The target was a bacterial bacteriocin immunity protein.

Target sequence: MDFTKEEKLLNAISKVYNEATIDDYPDLKEKLFLYSKEISEGKSVGEVSMKLSSFLGRYILKHKFGLPKSLIELQEIVSKESQVYRLSLI

Starting nanobody, numbered sequentially along the chain: QLQLVESGGGLVQAGGSMRLSCAASGSILYAYLGWHRQAPGKQRELVAAIILGLTNYDDSVKGRFTISRDNTKNTVYLQMNSLKVEDTAVYYCARVLTVGGRATTYWGQGTQVTVSS

Modelled complex:
């Protein structure tokens, strides 16, 4: 019924990974797997979200157009989690 | 205690196919799961891994092996096609589980795959 922060992030990553065009972006594909693995290994959602948000930000700038809605949704999730995590450190 | 039981190994001729199974004693829905293999005198190496719907493969098996799972049976599979003599090894199922903030890898006992020419 309710998803944990970990499950929510993993589901959002999986949605991007399942895009029909994902094979056109092998570096994105590798990073999505890497960060999913880190979450499953118990790394904090905040820490992983900071790294993934940084990667996606650079990736979106590089590609500019034609990015799937699922990627934008993922960036929104990780940006919010990254901001929440940074604030908890104060 | 988490248990992993591999099955499906055996002898097969080069070019043949084989499917390995790994039954887990608990839910695998959000688990990181993998198949590793170890040939005599070599280090254990990752073959394929799966988490949710994401997969990763060693370059030597891409296009020939497929990892999949059935969450209702808590079982992970490795479909091996176009087998080569070089694929001969003991194949191990592995699961990463976090308990008390520590990630621990759990291994099955392994199943022998022998590919004859």
């Amino acid at each position: 019924m309710d998803f944990t922060k970990e499950e929510k992030l993993l589901n959002a990553i999986s949605k991007v990974y399942n895009e029909a065009t994902i094979d056109d972006y092998p570096d994105l594909k590798e990073k999505l797997f890497l960060y999913s693995k880190e979450i499953s290994e118990g790394k904090s959602v905040g820490e992983v979200s900071m790294k993934l948000s940084s990667f996606l930000g650079r990736y979106i700038l590089k590609h500019k157009f034609g990015l799937p809605k699922s990627l934008i949704e993922l960036q929104e999730i990780v940006s919010k989690e990254s901001q929440v995590y940074r604030l908890s450190l104060i | 205690q988490l248990q992993l039981v591999e099955s499906g190994g055996g002898l097969v001729q080069a070019g043949g196919s084989m499917r390995l199974s790994c039954a887990a004693s608990g839910s695998i829905l959000y688990a990181y799961l993998g198949w590793h293999r170890q040939a005599p005198g070599k280090q254990r190496e990752l073959v394929a891994a799966i988490i949710l719907g994401l997969t990763n493969y060693d370059d030597s098996v891409k296009g020939r092996f497929t990892i999949s799972r059935d969450n209702t049976k808590n079982t992970v599979y490795l479909q091996m096609n176009s087998l080569k003599v070089e694929d001969t090894a003991v194949y191990y199922c592995a699961r990463v589980l976090t308990v008390g903030g520590r990630a621990t890898t759990y291994w099955g006992q392994g199943t022998q795959v022998t590919v004859s020419s």

All structures here were computed, so every binding effect is a prediction rather than a measurement.

Round 1 changed A to L at position 103, in the binder's CDR3, where alanine rested against target E41. With leucine in place, the binder was predicted to fall far short of the starting design, which remained the baseline. No reliable bound arrangement emerged, perhaps because leucine needed more room than the site offered.

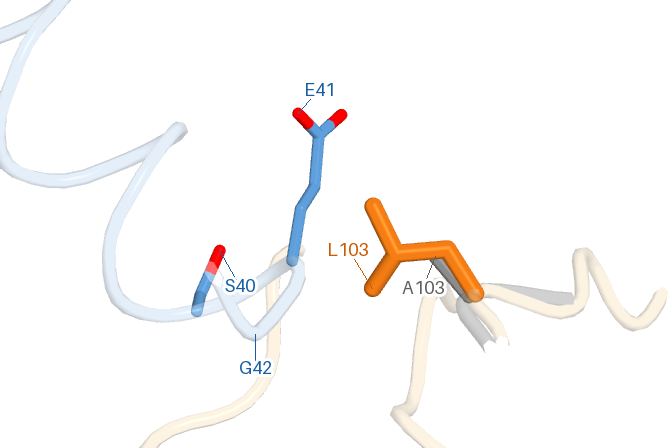
A to L at position 103, overlaid on the earlier pose near target S40, E41 and G42, with the old side chain gray, the new one orange and target residues blue. Only one of the repeated predictions is pictured each time, with dashes for its possible hydrogen bonds; only those that persist from model to model count as bonds in the text.

Round 2 changed L to Q at position 97, a CDR3 site with no lasting target contact. The predicted binding outlook was positive, and Q97 entered the baseline. Glutamine made no steady contact either, but binder T98 moved its hydrogen bond from the backbone of target E41 to that of S40. The benefit may have come indirectly, through the loop's shape.

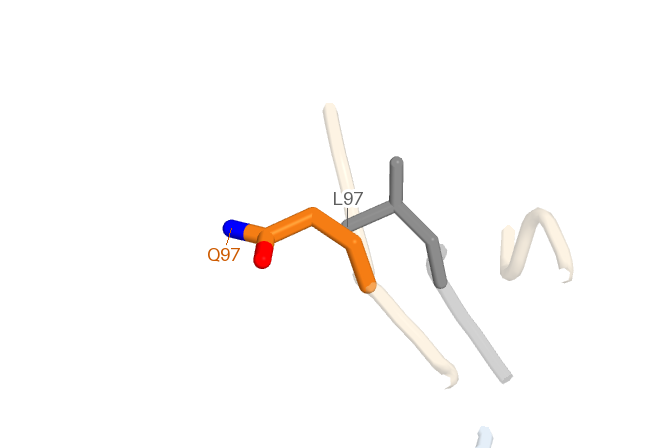
L to Q at position 97, with no target residue near enough to draw.

Round 3 considered I to T at position 51, in CDR2, where isoleucine lay against target L10 and S36. Relative to the baseline, predicted affinity was lowered. Threonine hydrogen-bonded to S36 but lost L10, and nearby contacts rearranged, costing binder Y30 its hydrogen bond to target N11. The new polar contacts apparently did not repay the lost hydrophobic packing.

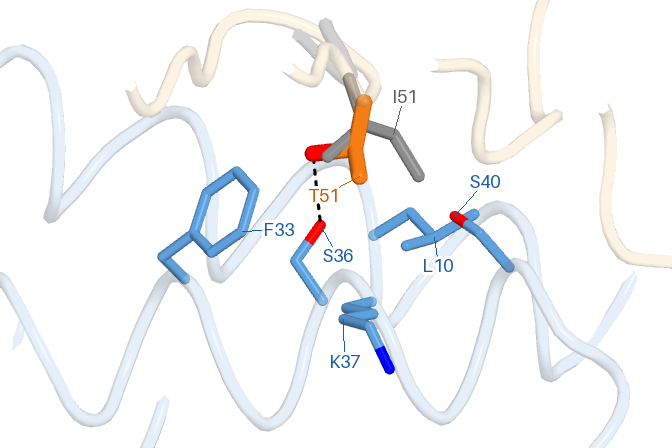
I to T at position 51, among target L10, F33, S36, K37 and S40.

Round 4 changed N to I at position 56, a CDR2 residue touching target F33. With isoleucine in place, the binder was predicted to underperform the baseline by a wide margin. It could not be placed confidently on the target. A side chain that branches close to the backbone may have fitted poorly here.

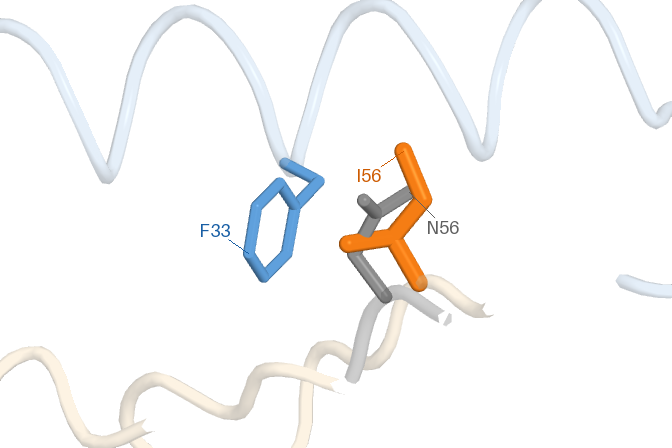
N to I at position 56, beside target F33.

Round 5 changed A to S at position 103, next to target E41. The computed binding outlook was about neutral, and alanine stayed. Serine kept the E41 contact, and binder T98 also reached that residue. Set beside the leucine result, this suggested that small size mattered more than polarity.

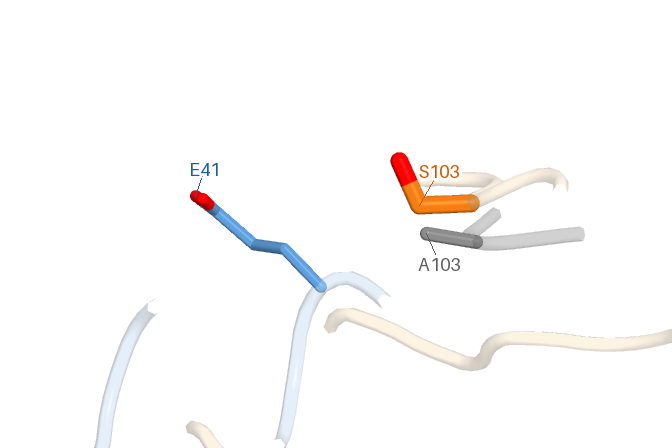
A to S at position 103, beside target E41.

Round 6 considered Y to N at position 30, in CDR1. Tyrosine lay across target E7, L10 and N11 and hydrogen-bonded to N11. Predicted affinity dropped far below the baseline, and no dependable complex was modelled. Asparagine can form hydrogen bonds too, but it probably lacked the ring's reach and broad packing surface.

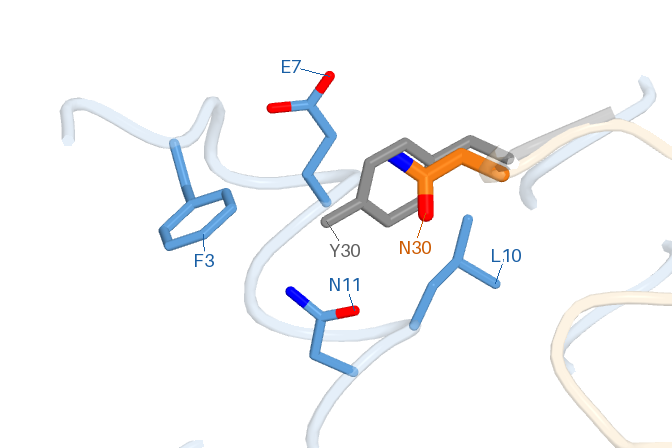
Y to N at position 30, overlaid on the earlier pose near target F3, E7, L10 and N11.

Round 7 changed L to F at position 54, in CDR2, where leucine nestled among target I13, S14, Y17, L32 and F33. With phenylalanine in place, the binder was predicted to do far worse than the baseline. Its placement became uncertain, plausibly because a rigid ring could not fit this pocket between helices.

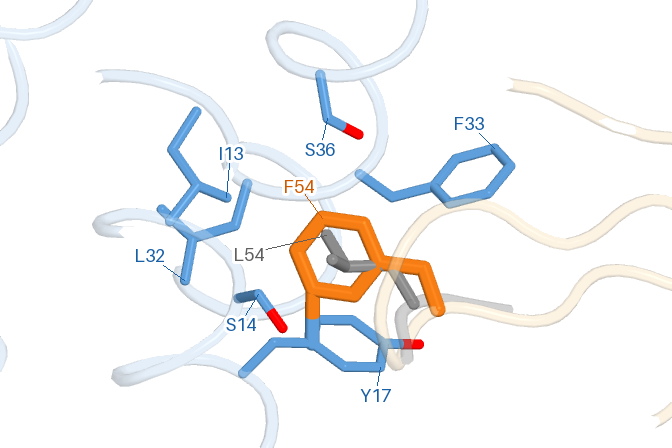
L to F at position 54, among target I13, S14, Y17, L32, F33 and S36.

Round 8 changed L to G at position 54, starting from the same pocket contacts. The predicted binding outlook was strongly negative, again without a trustworthy complex. Removing the side chain probably left the pocket empty and loosened the loop.

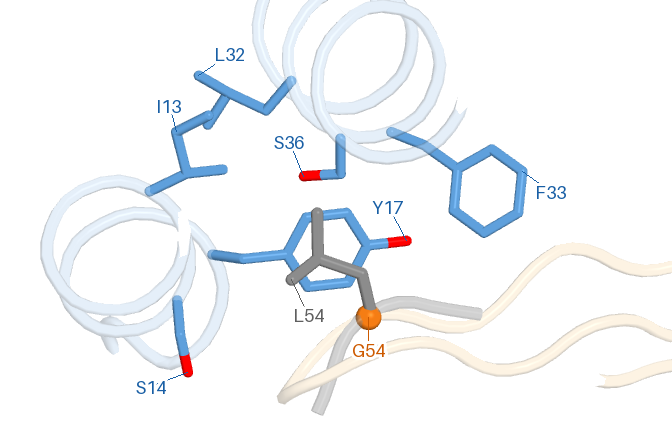
L to G at position 54, among target I13, S14, Y17, L32, F33 and S36.

Round 9 considered Y to L at position 32 of the binder, in CDR1, where tyrosine touched target F33 and K37. Predicted affinity was raised, and this variant became the baseline. Leucine met target S40 instead, while binder A49 gained contact with F33. The smaller side chain may have let the surfaces settle closer together.

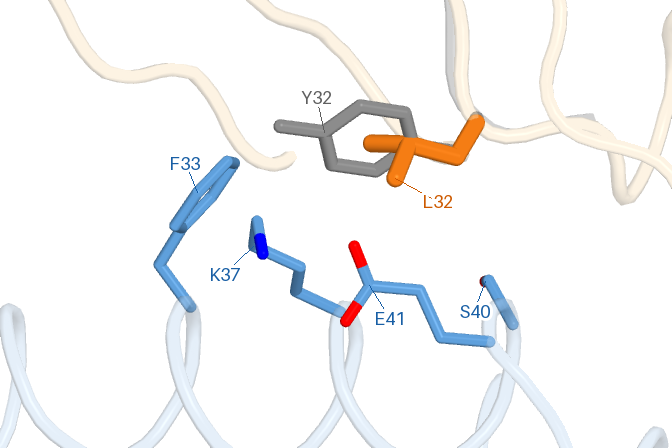
Y to L at binder position 32, near target F33, K37, S40 and E41.

Round 10 changed L to F at position 52, a CDR2 residue lying against target L10 and S14. With phenylalanine in place, the binder was predicted to trail far behind the baseline. No convincing binding geometry was found, suggesting too little space for a ring against this helix.

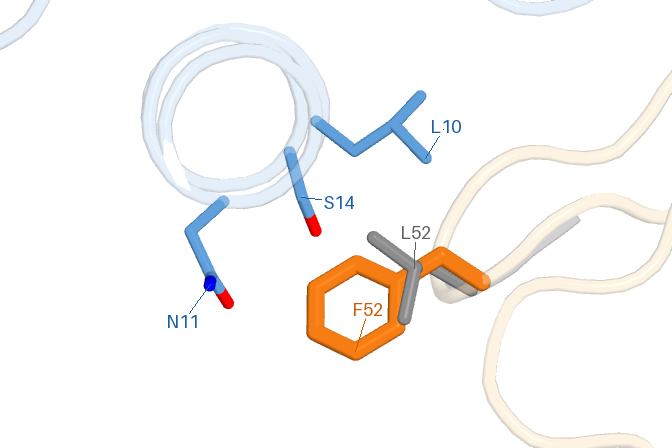
L to F at position 52, near target L10, N11 and S14.

Round 11 changed L to G at position 52, replacing the same leucine beside target L10 and S14. The computed binding outlook was strongly negative, and the binder's position was unresolved. Glycine offered no side chain to pack, so the site seemed to need filling as well as a close fit.

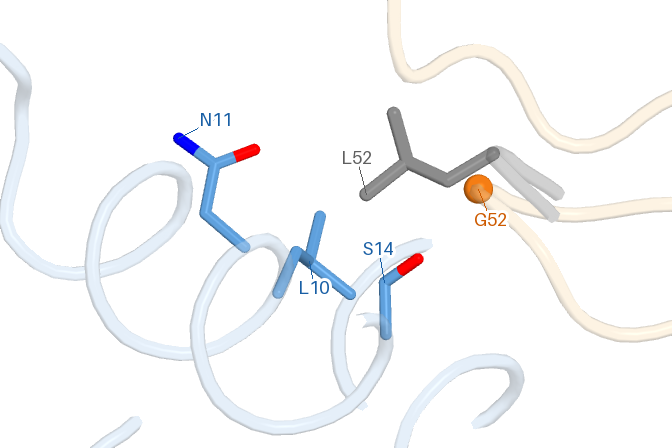
L to G at position 52, overlaid on the earlier pose near target L10, N11 and S14.

Round 12 considered A to D at position 49, in CDR2, where alanine touched target F33. Relative to the baseline, predicted affinity rose, and D49 was carried forward. Aspartate kept the F33 contact and formed a salt bridge with target K37, the likeliest source of the gain. Binder Y30 also reached target F3, binder L32 met target E41, and binder T98 hydrogen-bonded to the backbone of target I39.

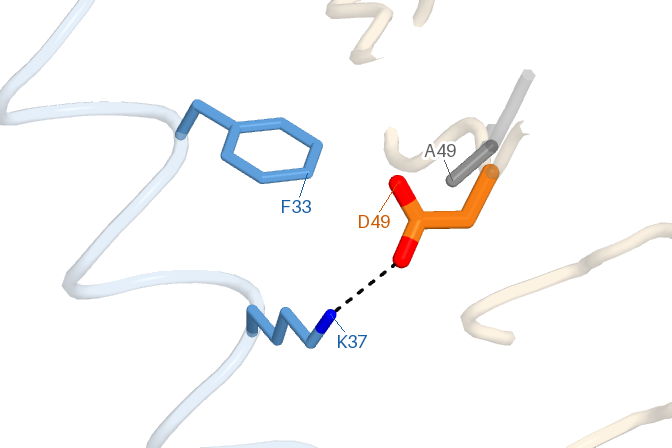
A to D at position 49, near target F33 and K37.

Round 13 changed G to A at position 53, in CDR2, where the glycine backbone hydrogen-bonded to target Y17. With alanine in place, the binder was predicted to roughly match the baseline, so glycine stayed. Alanine only grazed target S14, Y17 and N18. Binder L54 gained target I13, while contacts with target F3 and I39 disappeared, and these shifts may have balanced out.

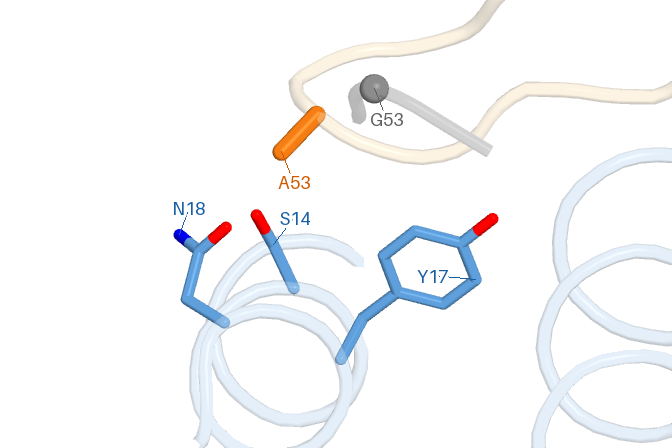
G to A at position 53, near target S14, Y17 and N18.

Round 14 changed N to L at position 56, against target F33. The predicted binding outlook was negative. Leucine still touched F33, but binder L32 lost target E41 and binder T98 lost its bond to target I39. Both hydrophobic replacements had now fallen short, suggesting that asparagine's flat, polar amide suited the site better.

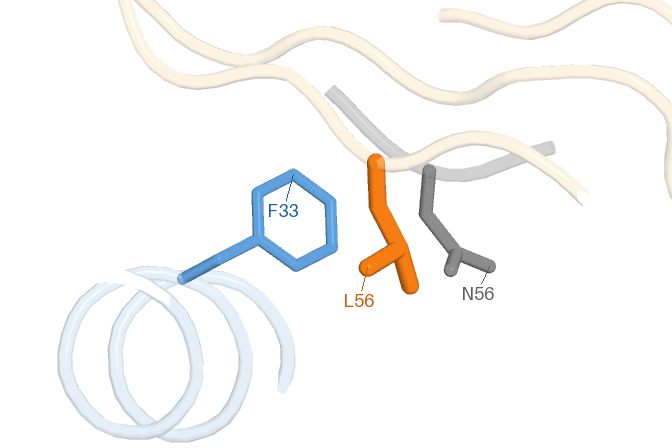
N to L at position 56, beside target F33.

Round 15 considered L to I at position 52, where leucine contacted target L10 and S14. Relative to the baseline, expected affinity was lowered. Isoleucine kept both contacts, but binder Y30 lost target F3, and binder T98 lost hydrogen bonds to the backbone of target I39 and G42. The different branching may have shifted how the whole binder sat.

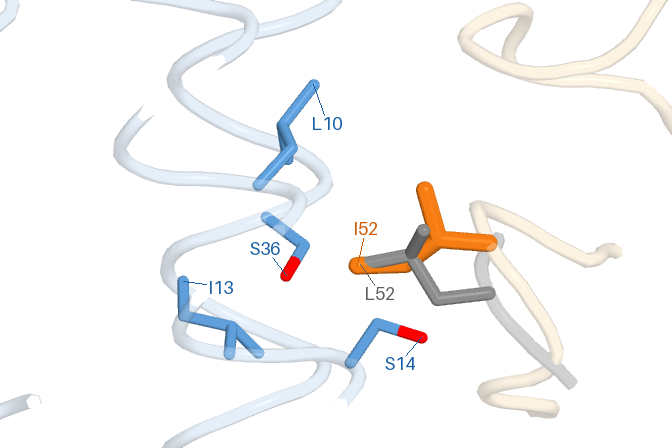
L to I at position 52, near target L10, I13, S14 and S36.

Round 16 changed L to I at position 54, where the baseline's leucine touched target Y17, L32 and F33. With isoleucine in place, the binder was predicted to underperform severely. The side chain gained target I13 and S14 but lost target L32, and binder T98 lost its bonds to target I39 and G42. The contacts alone did not explain so large a drop, though branching near the backbone may have strained the fit.

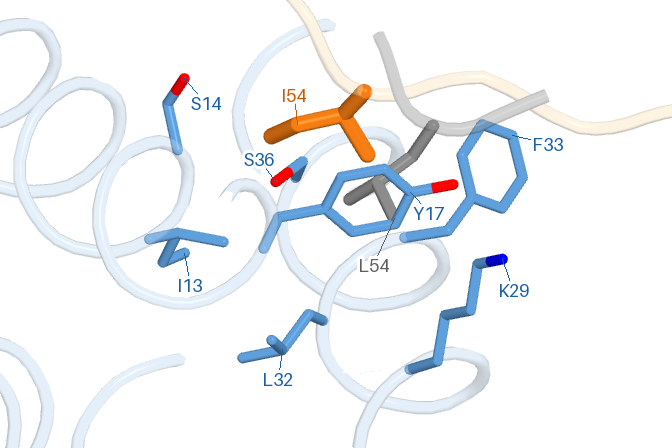
L to I at position 54, among target I13, S14, Y17, K29, L32, F33 and S36.

Round 17 changed L to M at position 54, again starting from contacts with target Y17, L32 and F33. The predicted binding outlook was positive, and M54 joined the baseline. Methionine touched target I13, S14, Y17, F33 and S36, although binder T98 lost the same bonds as in the previous round. A flexible, unbranched chain probably followed the pocket better than branched or aromatic ones.

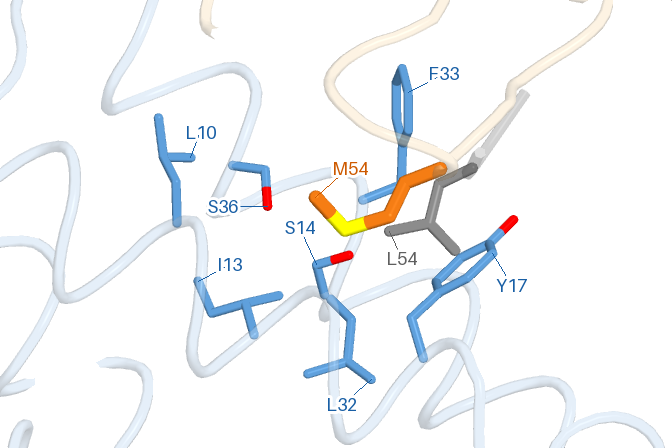
L to M at position 54, among target L10, I13, S14, Y17, L32, F33 and S36.

The best design combined Y to L at position 32, A to D at position 49, L to M at position 54 and L to Q at position 97. It was predicted to bind far better than the start, with a confidently modelled interface.

Final sequence: QLQLVESGGGLVQAGGSMRLSCAASGSILYALLGWHRQAPGKQRELVADIILGMTNYDDSVKGRFTISRDNTKNTVYLQMNSLKVEDTAVYYCARVQTVGGRATTYWGQGTQVTVSS

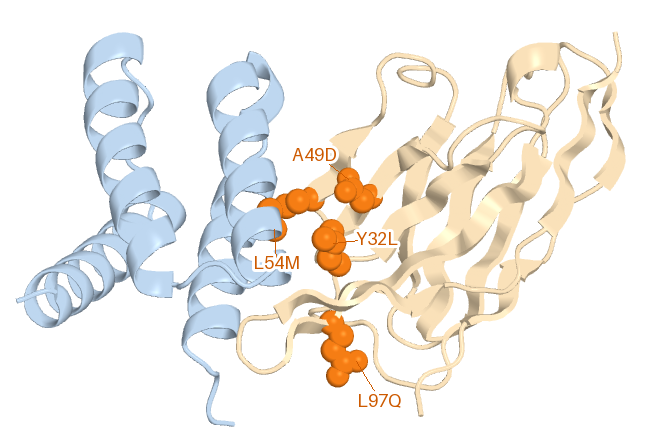
The final complex, with the target pale blue, the binder pale orange and side chains that differ from the start as orange spheres.

Overall, the predictions favored closely fitted hydrophobic side chains in the binder's CDR2: I51 against target L10 and F33, L52 against target L10 and S14, and flexible M54 in the pocket lined by target I13, Y17 and F33. Around this core, they favored aromatic Y30 bonding to target N11, leucine at binder position 32, and acidic D49 opposite target K37. Binder N56 was preferred beside target F33, and a small residue at position 103 beside target E41. Hydrogen bonds from the backbone of binder T55 to target Y17, and from binder T98 to the backbone of target S40, completed the interface, though neither threonine was varied.

The predictions disfavored phenylalanine, glycine or isoleucine at binder positions 52 and 54, smaller polar replacements at 30 and 51, branched hydrophobic residues at 56, and added bulk at 103. On this surface, shape appeared to matter as much as hydrophobicity.